User: The target is a hemerythrin family protein from Campylobacter.

Target sequence: MFELAAKVEHIFDKPVHRDEIKALLADFFNYMKYHFDDEEKYMQFIRYPDFERHRQIHKEIIQSMIKIIQNIKTTNDLKEKLYIMVKNGF

Starting nanobody, numbered sequentially: EVQLVESGGGLVQPGGSLRLSCVGSGRIFRISTLGWYRQAPGQEPEFLARIIIEVLTDYADSVKGRFTISRDLAKSTVYLQMDYLKPEDTAVYYCNARNYLLRLDAWGQGTQVTVSS

Co-folded model of the target and the binder:
């Protein structure tokens, strides 16, 4: 996570192609989904009392990320959304 | 290290269907964007489809509406469902796993698809 944030900030200091920004967003989404699934398996294994609420929060985060990707219209929008997601630990 | 193994290719008549599978290994597979490409004899390699997580898909115009990419995270497998196959679809089909930050660009050995009467 920390190394990802540093790489993203470096990109925003320079002109980048739309395809590179999309590749970074894809990496971020894949990484987040992997961690959500892994956390949910552990919570299920220990029978964590609020498991279903936590799983629902993960679903809402994923849906928000999908909406961000689907509504991006320009390269500047892509850069801005990626920056917000990385800075907020989304 | 990522290893990718394609299967499901074969001979099919025009208008038929095939489902290709690609089994991948390891954590890197699970955090990678997965895709399908093909190369026919004497032709340039062609992008077909990619999938991010399990939901965000992208297709080449030449296969939209006929091909569907999907994945099963539990089985570490990505699929390409191919419907309404045409002789022009004859090619070797390759599975790909890509992660830009890790500089990963892994390919399978390919599976042959032949569409012929």
């Amino acid at each position: 996570m920390f190394e990802l944030a540093a790489k993203v900030e470096h990109i925003f200091d320079k002109p980048v192609h739309r395809d590179e920004i999309k590749a970074l967003l894809a990496d971020f989404f894949n990484y987040m989904k992997y961690h959500f699934d892994d956390e949910e398996k552990y919570m299920q294994f220990i029978r964590y009392p609020d498991f279903e609420r936590h799983r629902q929060i993960h679903k809402e985060i994923i849906q928000s990320m999908i909406k961000i990707i689907q509504n991006i219209k320009t390269t500047n929008d892509l850069k801005e959304k990626l920056y917000i997601m990385v800075k907020n630990g989304f | 290290e990522v290893q990718l193994v394609e299967s499901g290719g074969g001979l099919v008549q025009p208008g038929g269907s095939l489902r290709l599978s690609c089994v991948g290994s390891g954590r890197i597979f699970r955090i990678s964007t997965l895709g399908w490409y093909r190369q026919a004899p004497g032709q340039e390699p062609e992008f077909l489809a990619r999938i991010i997580i399990e939901v965000l898909t992208d297709y080449a115009d030449s296969v939209k509406g006929r091909f569907t990419i999907s994945r099963d995270l539990a089985k570490s497998t990505v699929y390409l469902q191919m419907d309404y196959l045409k002789p022009e679809d004859t090619a070797v089909y390759y599975c790909n796993a890509r992660n830009y930050l890790l500089r990963l660009d892994a390919w399978g050995q390919g599976t042959q698809v032949t569409v012929s009467s």

Every effect described here comes from computed structures and how their interfaces rank, with nothing measured.

What do Asn99→Ser and Tyr100→Arg do in the binder's CDR3?

Advisor: The variant ranks worse than the starting design, which remains the incumbent. Tyr100 lies against the target's Glu20, Ala23 and Leu24 and hydrogen-bonds to Glu20 and, through its backbone, Asp27, while Asn99 only grazes Asp27. The variant has no reliable predicted placement, so losing the aromatic ring is only a possible cause.

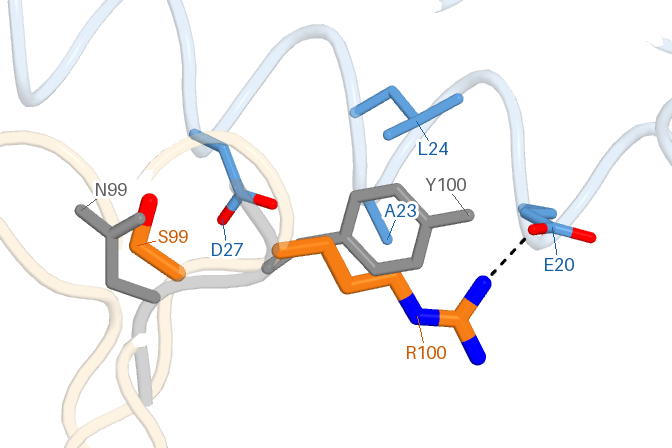
Tyr100→Arg and Asn99→Ser near the target's Glu20, Ala23, Leu24 and Asp27, with old side chains gray, new ones orange and target residues blue. Each close-up shows one of several predicted models, with close polar atoms joined by dashes; the discussion ignores those that don't recur across predictions.

User: What about Arg27→Lys with Arg30→Tyr in CDR1?

Advisor: The ranking is about the same, so neither is kept. Lys27 retains the contact with the target's Tyr34 but sits near the like-charged Lys41. Tyr30 trades Arg30's closeness to those residues for packing and a backbone hydrogen bond with the target's Lys33. The binder shifts, gaining CDR2 contacts but losing hydrogen bonds to the target's Asn30, changes that may cancel out.

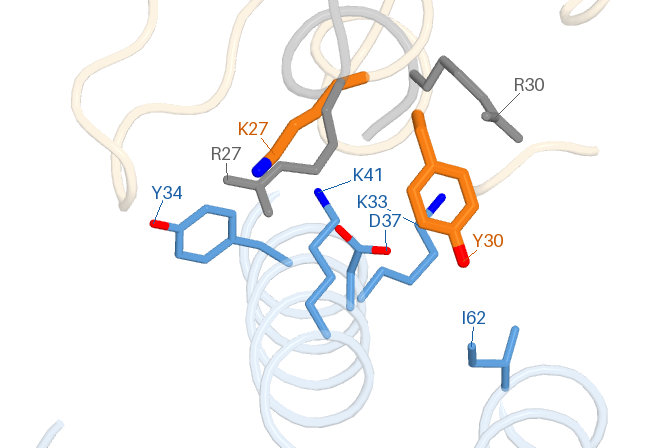
Arg30→Tyr and Arg27→Lys near the target's Lys33, Tyr34 and Lys41, with the old binder overlaid on the new pose.

User: Next, Ile53→Glu in CDR2 with Tyr100→Trp?

Advisor: This ranks far worse, with no dependable pose. Ile53 rests on the target's Phe29, Asn30, Lys33 and Ile66, a partly greasy patch that probably suits a charge poorly. Trp100 also changes the ring beside the target's Leu24, so either could be responsible.

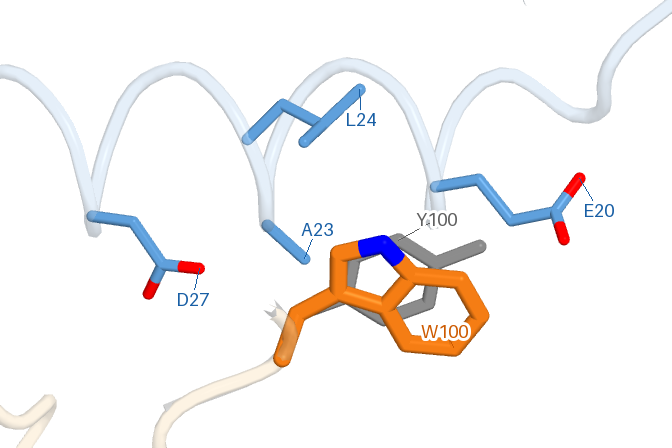
Tyr100→Trp overlaid on the earlier pose, near the target's Glu20, Ala23, Leu24 and Asp27.

User: And Leu56→Ser in CDR2 with Leu101→Glu in CDR3?

Advisor: The pair ranks far worse. Leu56 covers the target's Phe29, Ile66 and Ile69, and Leu101 nestles among its Leu4, Lys7, Leu24 and Asp27. No trustworthy complex emerges, plausibly because two hydrophobic contacts turn polar and one puts an acid beside Asp27.

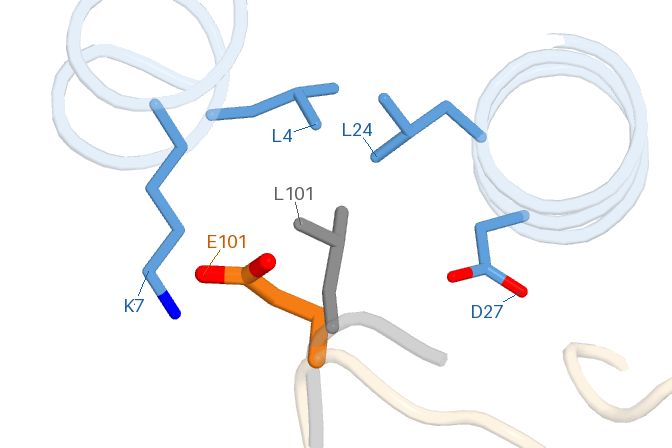
Leu101→Glu overlaid on the earlier pose, near the target's Leu4, Lys7, Leu24 and Asp27.

User: How do Ile52→Met in CDR2 and Tyr100→Phe fare?

Advisor: They rank worse and leave the placement uncertain. Ile52 touches the target's Ala26, and methionine is longer and more flexible. Phenylalanine keeps the ring but lacks a hydroxyl to offer the target's Glu20. Their effects cannot be separated.

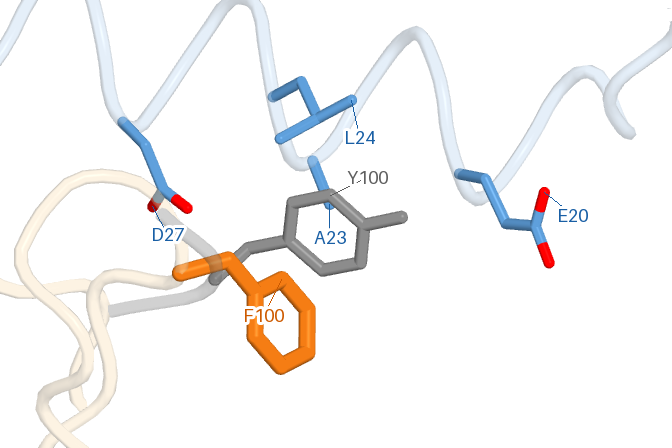
Tyr100→Phe near the target's Glu20, Ala23, Leu24 and Asp27.

User: What happens with Ile31→Thr in CDR1 and Glu54→Tyr in CDR2?

Advisor: The design ranks far worse, without a credible pose. Threonine offers less nonpolar surface where Ile31 meets the target's Tyr34. Glu54 only brushes the target's Lys33, though removing its charge may still matter.

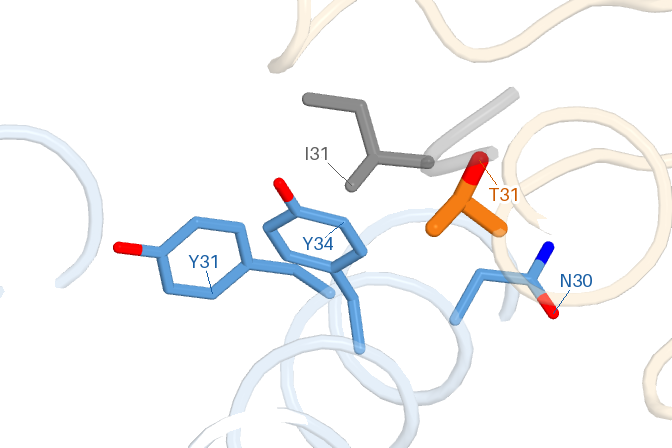
Ile31→Thr near the target's Asn30, Tyr31 and Tyr34.

User: Suppose Ile52→Leu, Asn99→Ser and Leu102→Arg come together?

Advisor: That trial ranks worse, and the binder has no settled position. In the incumbent, Ile52 meets the target's Ala26, Asn99 skims its Asp27, and Leu102 in CDR3 has no consistent partner. These sparse contacts do not explain the drop.

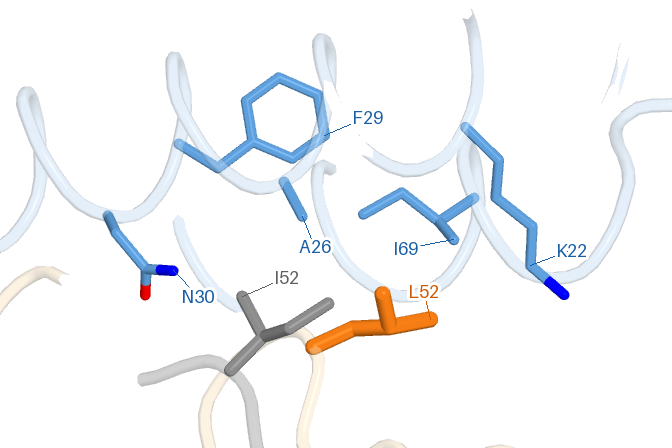
Ile52→Leu near the target's Lys22, Ala26, Phe29, Asn30 and Ile69.

User: What about Glu54→Tyr with its neighbor Val55→Ile?

Advisor: It ranks worse, with no convincing pose. Val55 touches the target's Ile66, and isoleucine adds bulk there. Both variants carrying Tyr54 fall behind, hinting that the acid near the target's Lys33 is useful, though neither isolates it.

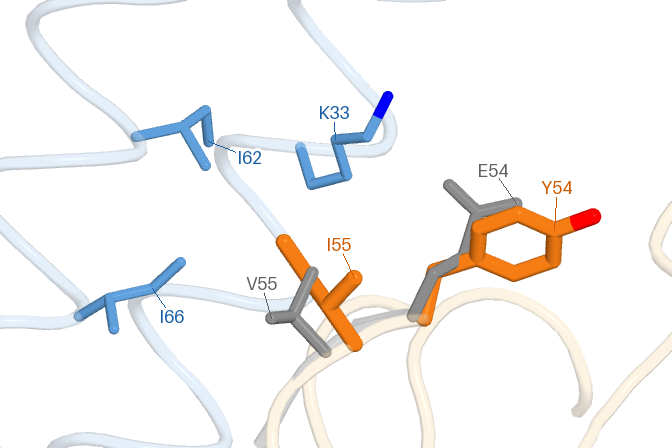
Val55→Ile and Glu54→Tyr near the target's Lys33, Ile62 and Ile66.

User: And Arg27→Glu and Ser32→Gln in CDR1, plus Glu54→Trp?

Advisor: These rank far worse. Arg27, which leans on the target's Tyr34, reverses its charge, while Ser32 and Glu54, in slight contact with the target's Asn30 and Lys33 respectively, both grow. Crowding or charge could be at fault, but there is no reliable structure to consult.

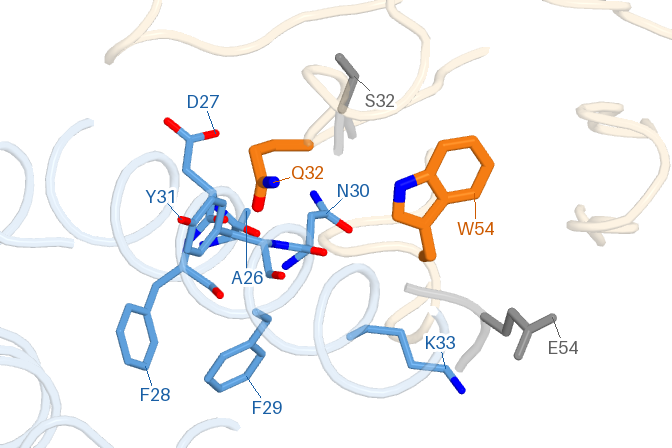
Ser32→Gln and Glu54→Trp overlaid on the earlier pose, near the target's Ala26, Asp27, Asn30 and Lys33.

User: What does Arg30→Tyr do alongside Leu101→Trp?

Advisor: The combination ranks better and becomes the incumbent. Trp101 reaches the target's Ile11, Phe28 and Tyr31, stays against Asp27 and hydrogen-bonds to the backbone of Leu24, suggesting that a large ring fills this hydrophobic site more fully than leucine. Tyr30 again engages the target's Lys33 and removes a charge near Lys41. As the pose shifts, the binder's Arg27 gains salt bridges to the target's Asp37 and Asp38, though it also nears Lys41 and some hydrogen bonds to Asn30 are lost. Neither mutation can take sole credit.

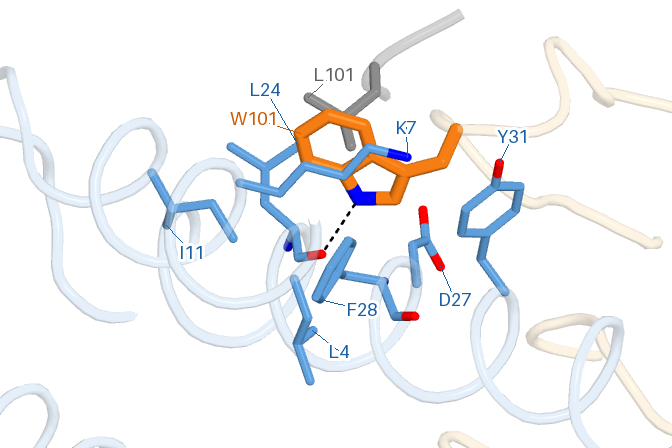
Leu101→Trp near the target's Leu4, Lys7, Ile11, Leu24, Asp27, Phe28 and Tyr31.

User: How about Leu56→Ile with Arg98→Lys in CDR3?

Advisor: This ranks worse than the new incumbent. Position 56 moves from the target's Ile69 and Gln70 to its Ile66 and Ile69, and Lys98 hardly reaches Asp27, just like the arginine. The binder shifts and gains some CDR1 contacts, but its Arg27 loses the salt bridges, which may account for the decline.

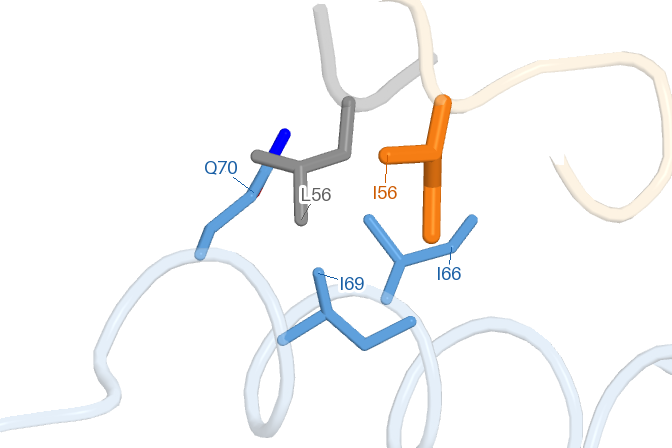
Leu56→Ile near the target's Ile66, Ile69 and Gln70.

User: Next, Thr33→Ile in CDR1, Ile52→Leu, and Leu104→Ile in CDR3?

Advisor: The variant ranks better, so all three carry forward. Ile33 gives up threonine's hydrogen bond to the target's Asp27 and settles on Ala23 and Ala26. Leu52 also meets Ala26 while retaining a backbone hydrogen bond to the target's Asn30. Those small alanines plausibly leave a surface that larger nonpolar side chains can cover. Position 104 has no stable contact before or after. Elsewhere, the binder's Arg98 pairs with the target's Glu20, Tyr100 reaches Ile11 and Trp101 reaches Leu4.

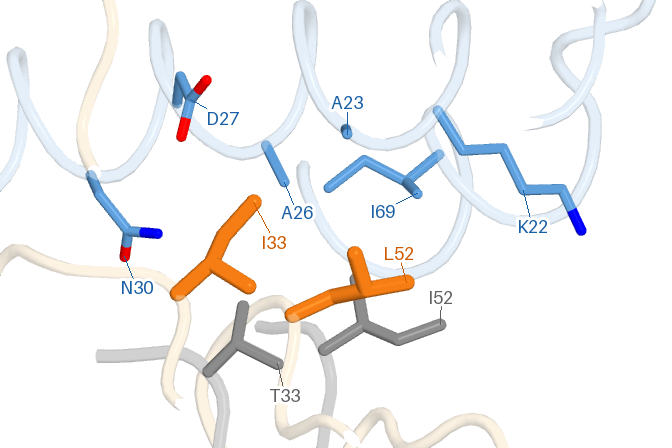
Ile52→Leu and Thr33→Ile near the target's Ala23, Ala26, Asp27 and Asn30.

User: What if Tyr30→Arg and Ile33→Thr restore those starting residues?

Advisor: The reversal ranks worse. Arg30 forms a salt bridge with the target's Asp37 and Thr33 regains its hydrogen bond to Asp27, but their predecessors' packing against the target's Lys33, Ala23 and Ala26 disappears. So do the salt bridges from the binder's Arg27 to Asp37 and Arg98 to Glu20. The new polar contacts apparently fail to compensate.

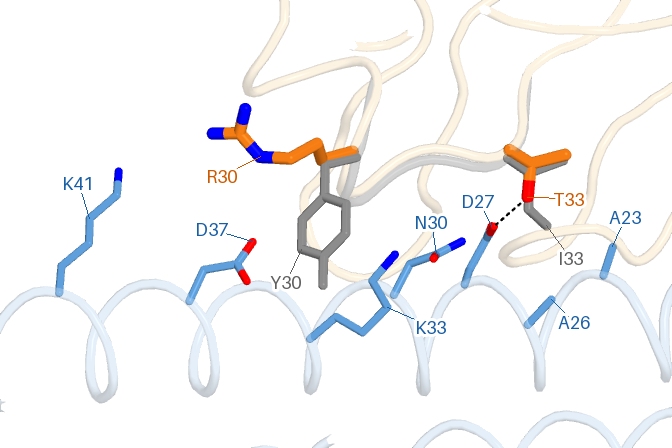
Tyr30→Arg and Ile33→Thr near the target's Ala23, Ala26, Asp27, Lys33 and Asp37.

User: And Ile33→Val with Leu56→Pro?

Advisor: Together they rank far worse, with no dependable pose. Valine has less reach toward the target's Ala23 and Ala26. Proline may distort CDR2 while removing leucine's contact with the target's Ile66, Ile69 and Gln70.

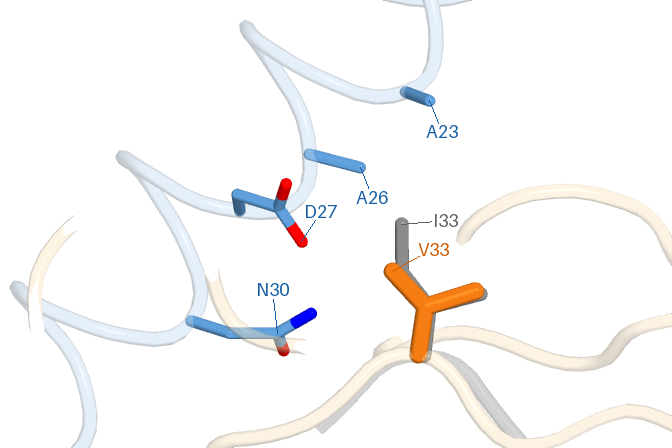
Ile33→Val overlaid on the earlier pose, near the target's Ala23, Ala26, Asp27 and Asn30.

User: What comes of Arg27→Leu with Ile53→Trp?

Advisor: It ranks far worse, and the placement becomes uncertain. Leucine cannot make Arg27's salt bridges to the target's Asp37 and Asp38. Tryptophan may also be too large for Ile53's place among the target's Phe29, Asn30, Lys33 and Met65.

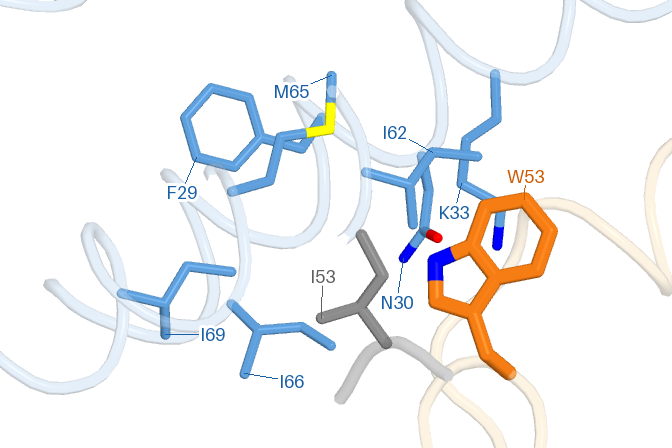
Ile53→Trp overlaid on the earlier pose, near the target's Phe29, Asn30, Lys33 and Met65.

User: How do Ile31→Met and Ser32→Lys compare?

Advisor: They rank far worse than the incumbent. Methionine changes the shape presented to the target's Tyr34, and lysine puts a long, charged chain where serine just skims its Asn30. Without a credible pose, poor fit is only a guess.

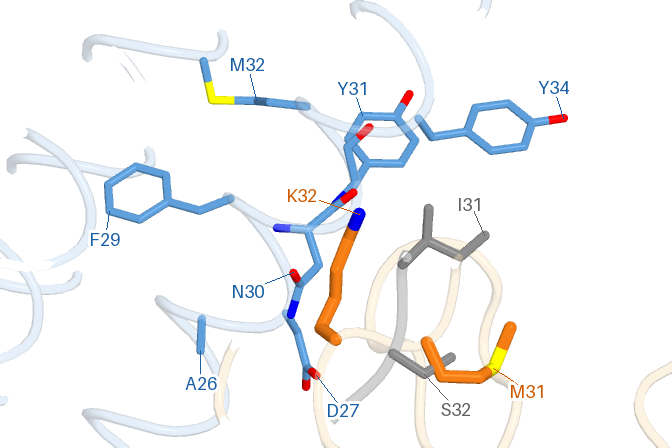
Ser32→Lys and Ile31→Met overlaid on the earlier pose, near the target's Asn30, Tyr31 and Tyr34.

User: What about Leu52→Thr, Glu54→Trp and Asn99→Asp?

Advisor: This set ranks far worse and yields no reliable complex. In the incumbent, Glu54 forms a salt bridge with the target's Lys33 and touches Ile62 and Ile66, while Asn99 hydrogen-bonds to the backbone of its Asp27. Tryptophan cannot make that salt bridge, aspartate may repel Asp27, and threonine probably covers Ala26 less well.

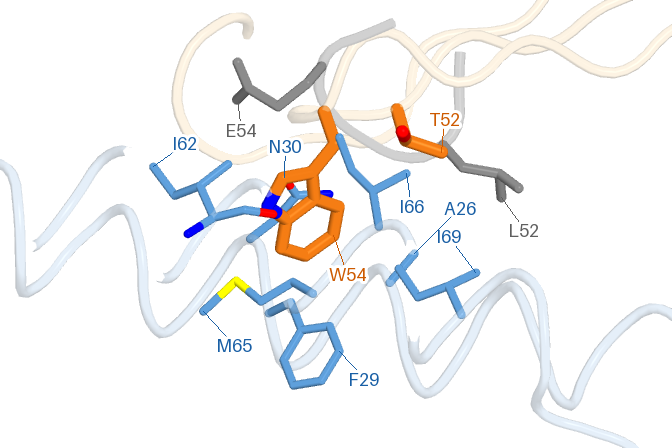
Glu54→Trp and Leu52→Thr overlaid on the earlier pose, near the target's Ala26, Asn30, Ile62 and Ile66.

User: And Ile33→Val, Leu52→Ile and Leu56→Asn?

Advisor: The result ranks far worse, again with no settled pose. The first two reshape the cover over the target's Ala23 and Ala26, and asparagine brings a polar group to its Ile66 and Ile69. The latter fits the earlier decline with Ser56, but is not isolated.

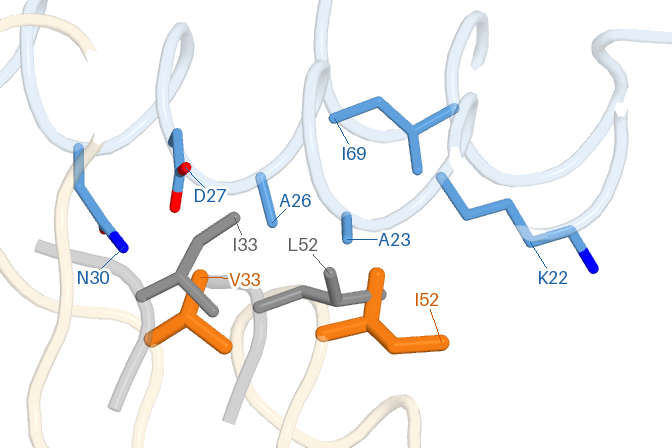
Ile33→Val and Leu52→Ile near the target's Ala23, Ala26 and Asn30.

User: What do Ile53→Leu and Asp58→Glu do in CDR2?

Advisor: They rank better, and both join the incumbent. Leu53 keeps the contacts with the target's Phe29, Asn30, Lys33 and Met65 and adds Ile69. Asp58 has no consistent partner, whereas the longer Glu58 forms a salt bridge with the target's Lys22. Either gain in reach could contribute.

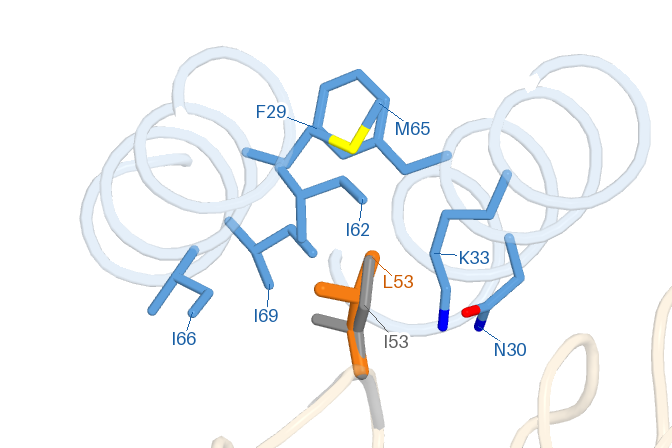
Ile53→Leu near the target's Phe29, Asn30, Lys33, Met65 and Ile69.

User: Which design is best overall, and what does this target want from a binder?

Advisor: That variant is the best, ranking far better than the start with a confidently predicted interface. It carries Arg30→Tyr, Thr33→Ile, Ile52→Leu, Ile53→Leu, Asp58→Glu, Leu101→Trp and Leu104→Ile.

Final sequence: EVQLVESGGGLVQPGGSLRLSCVGSGRIFYISILGWYRQAPGQEPEFLARILLEVLTEYADSVKGRFTISRDLAKSTVYLQMDYLKPEDTAVYYCNARNYWLRIDAWGQGTQVTVSS

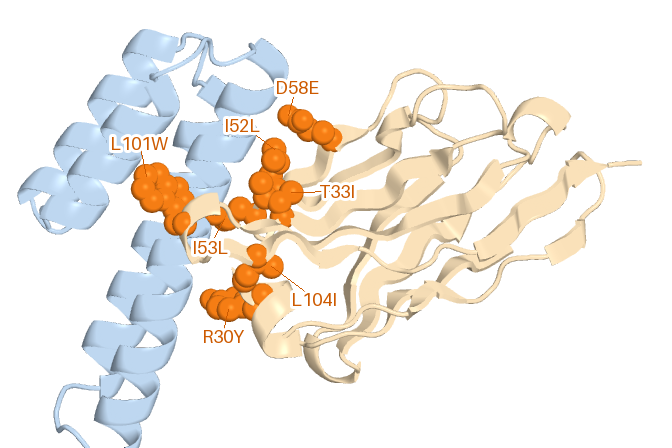
The final complex, with the target pale blue, the binder pale orange and side chains that differ from the start as orange spheres.

The predictions favor nonpolar contacts matched in size to each site. The binder's Trp101 supplies a large ring among the target's Leu4, Val8, Ile11, Phe28, Tyr31 and Leu82, with Tyr100 alongside on Ile11 and Leu24. Medium aliphatic side chains suit the other patches: Ile33 and Leu52 over the target's alanines at 23 and 26, and Leu53 and Leu56 across its Phe29, Met65, Ile66 and Ile69. In CDR1, Tyr30 and Ile31 rest on the target's Lys33 and Tyr34.

Around these, the predictions favor complementary charges: the binder's Arg27 with the target's Asp38, Arg98 with Glu20 and Asp27, Glu54 with Lys33, and Glu58 with Lys22. A neutral Asn99 sits against the target's Asp27.

They disfavor polar replacements at binder positions 53, 56 and 101, proline at 56, added bulk at 32, aromatics at 53 or 54, and replacing Tyr100. Every trial combines mutations, so these preferences remain inferences about individual positions.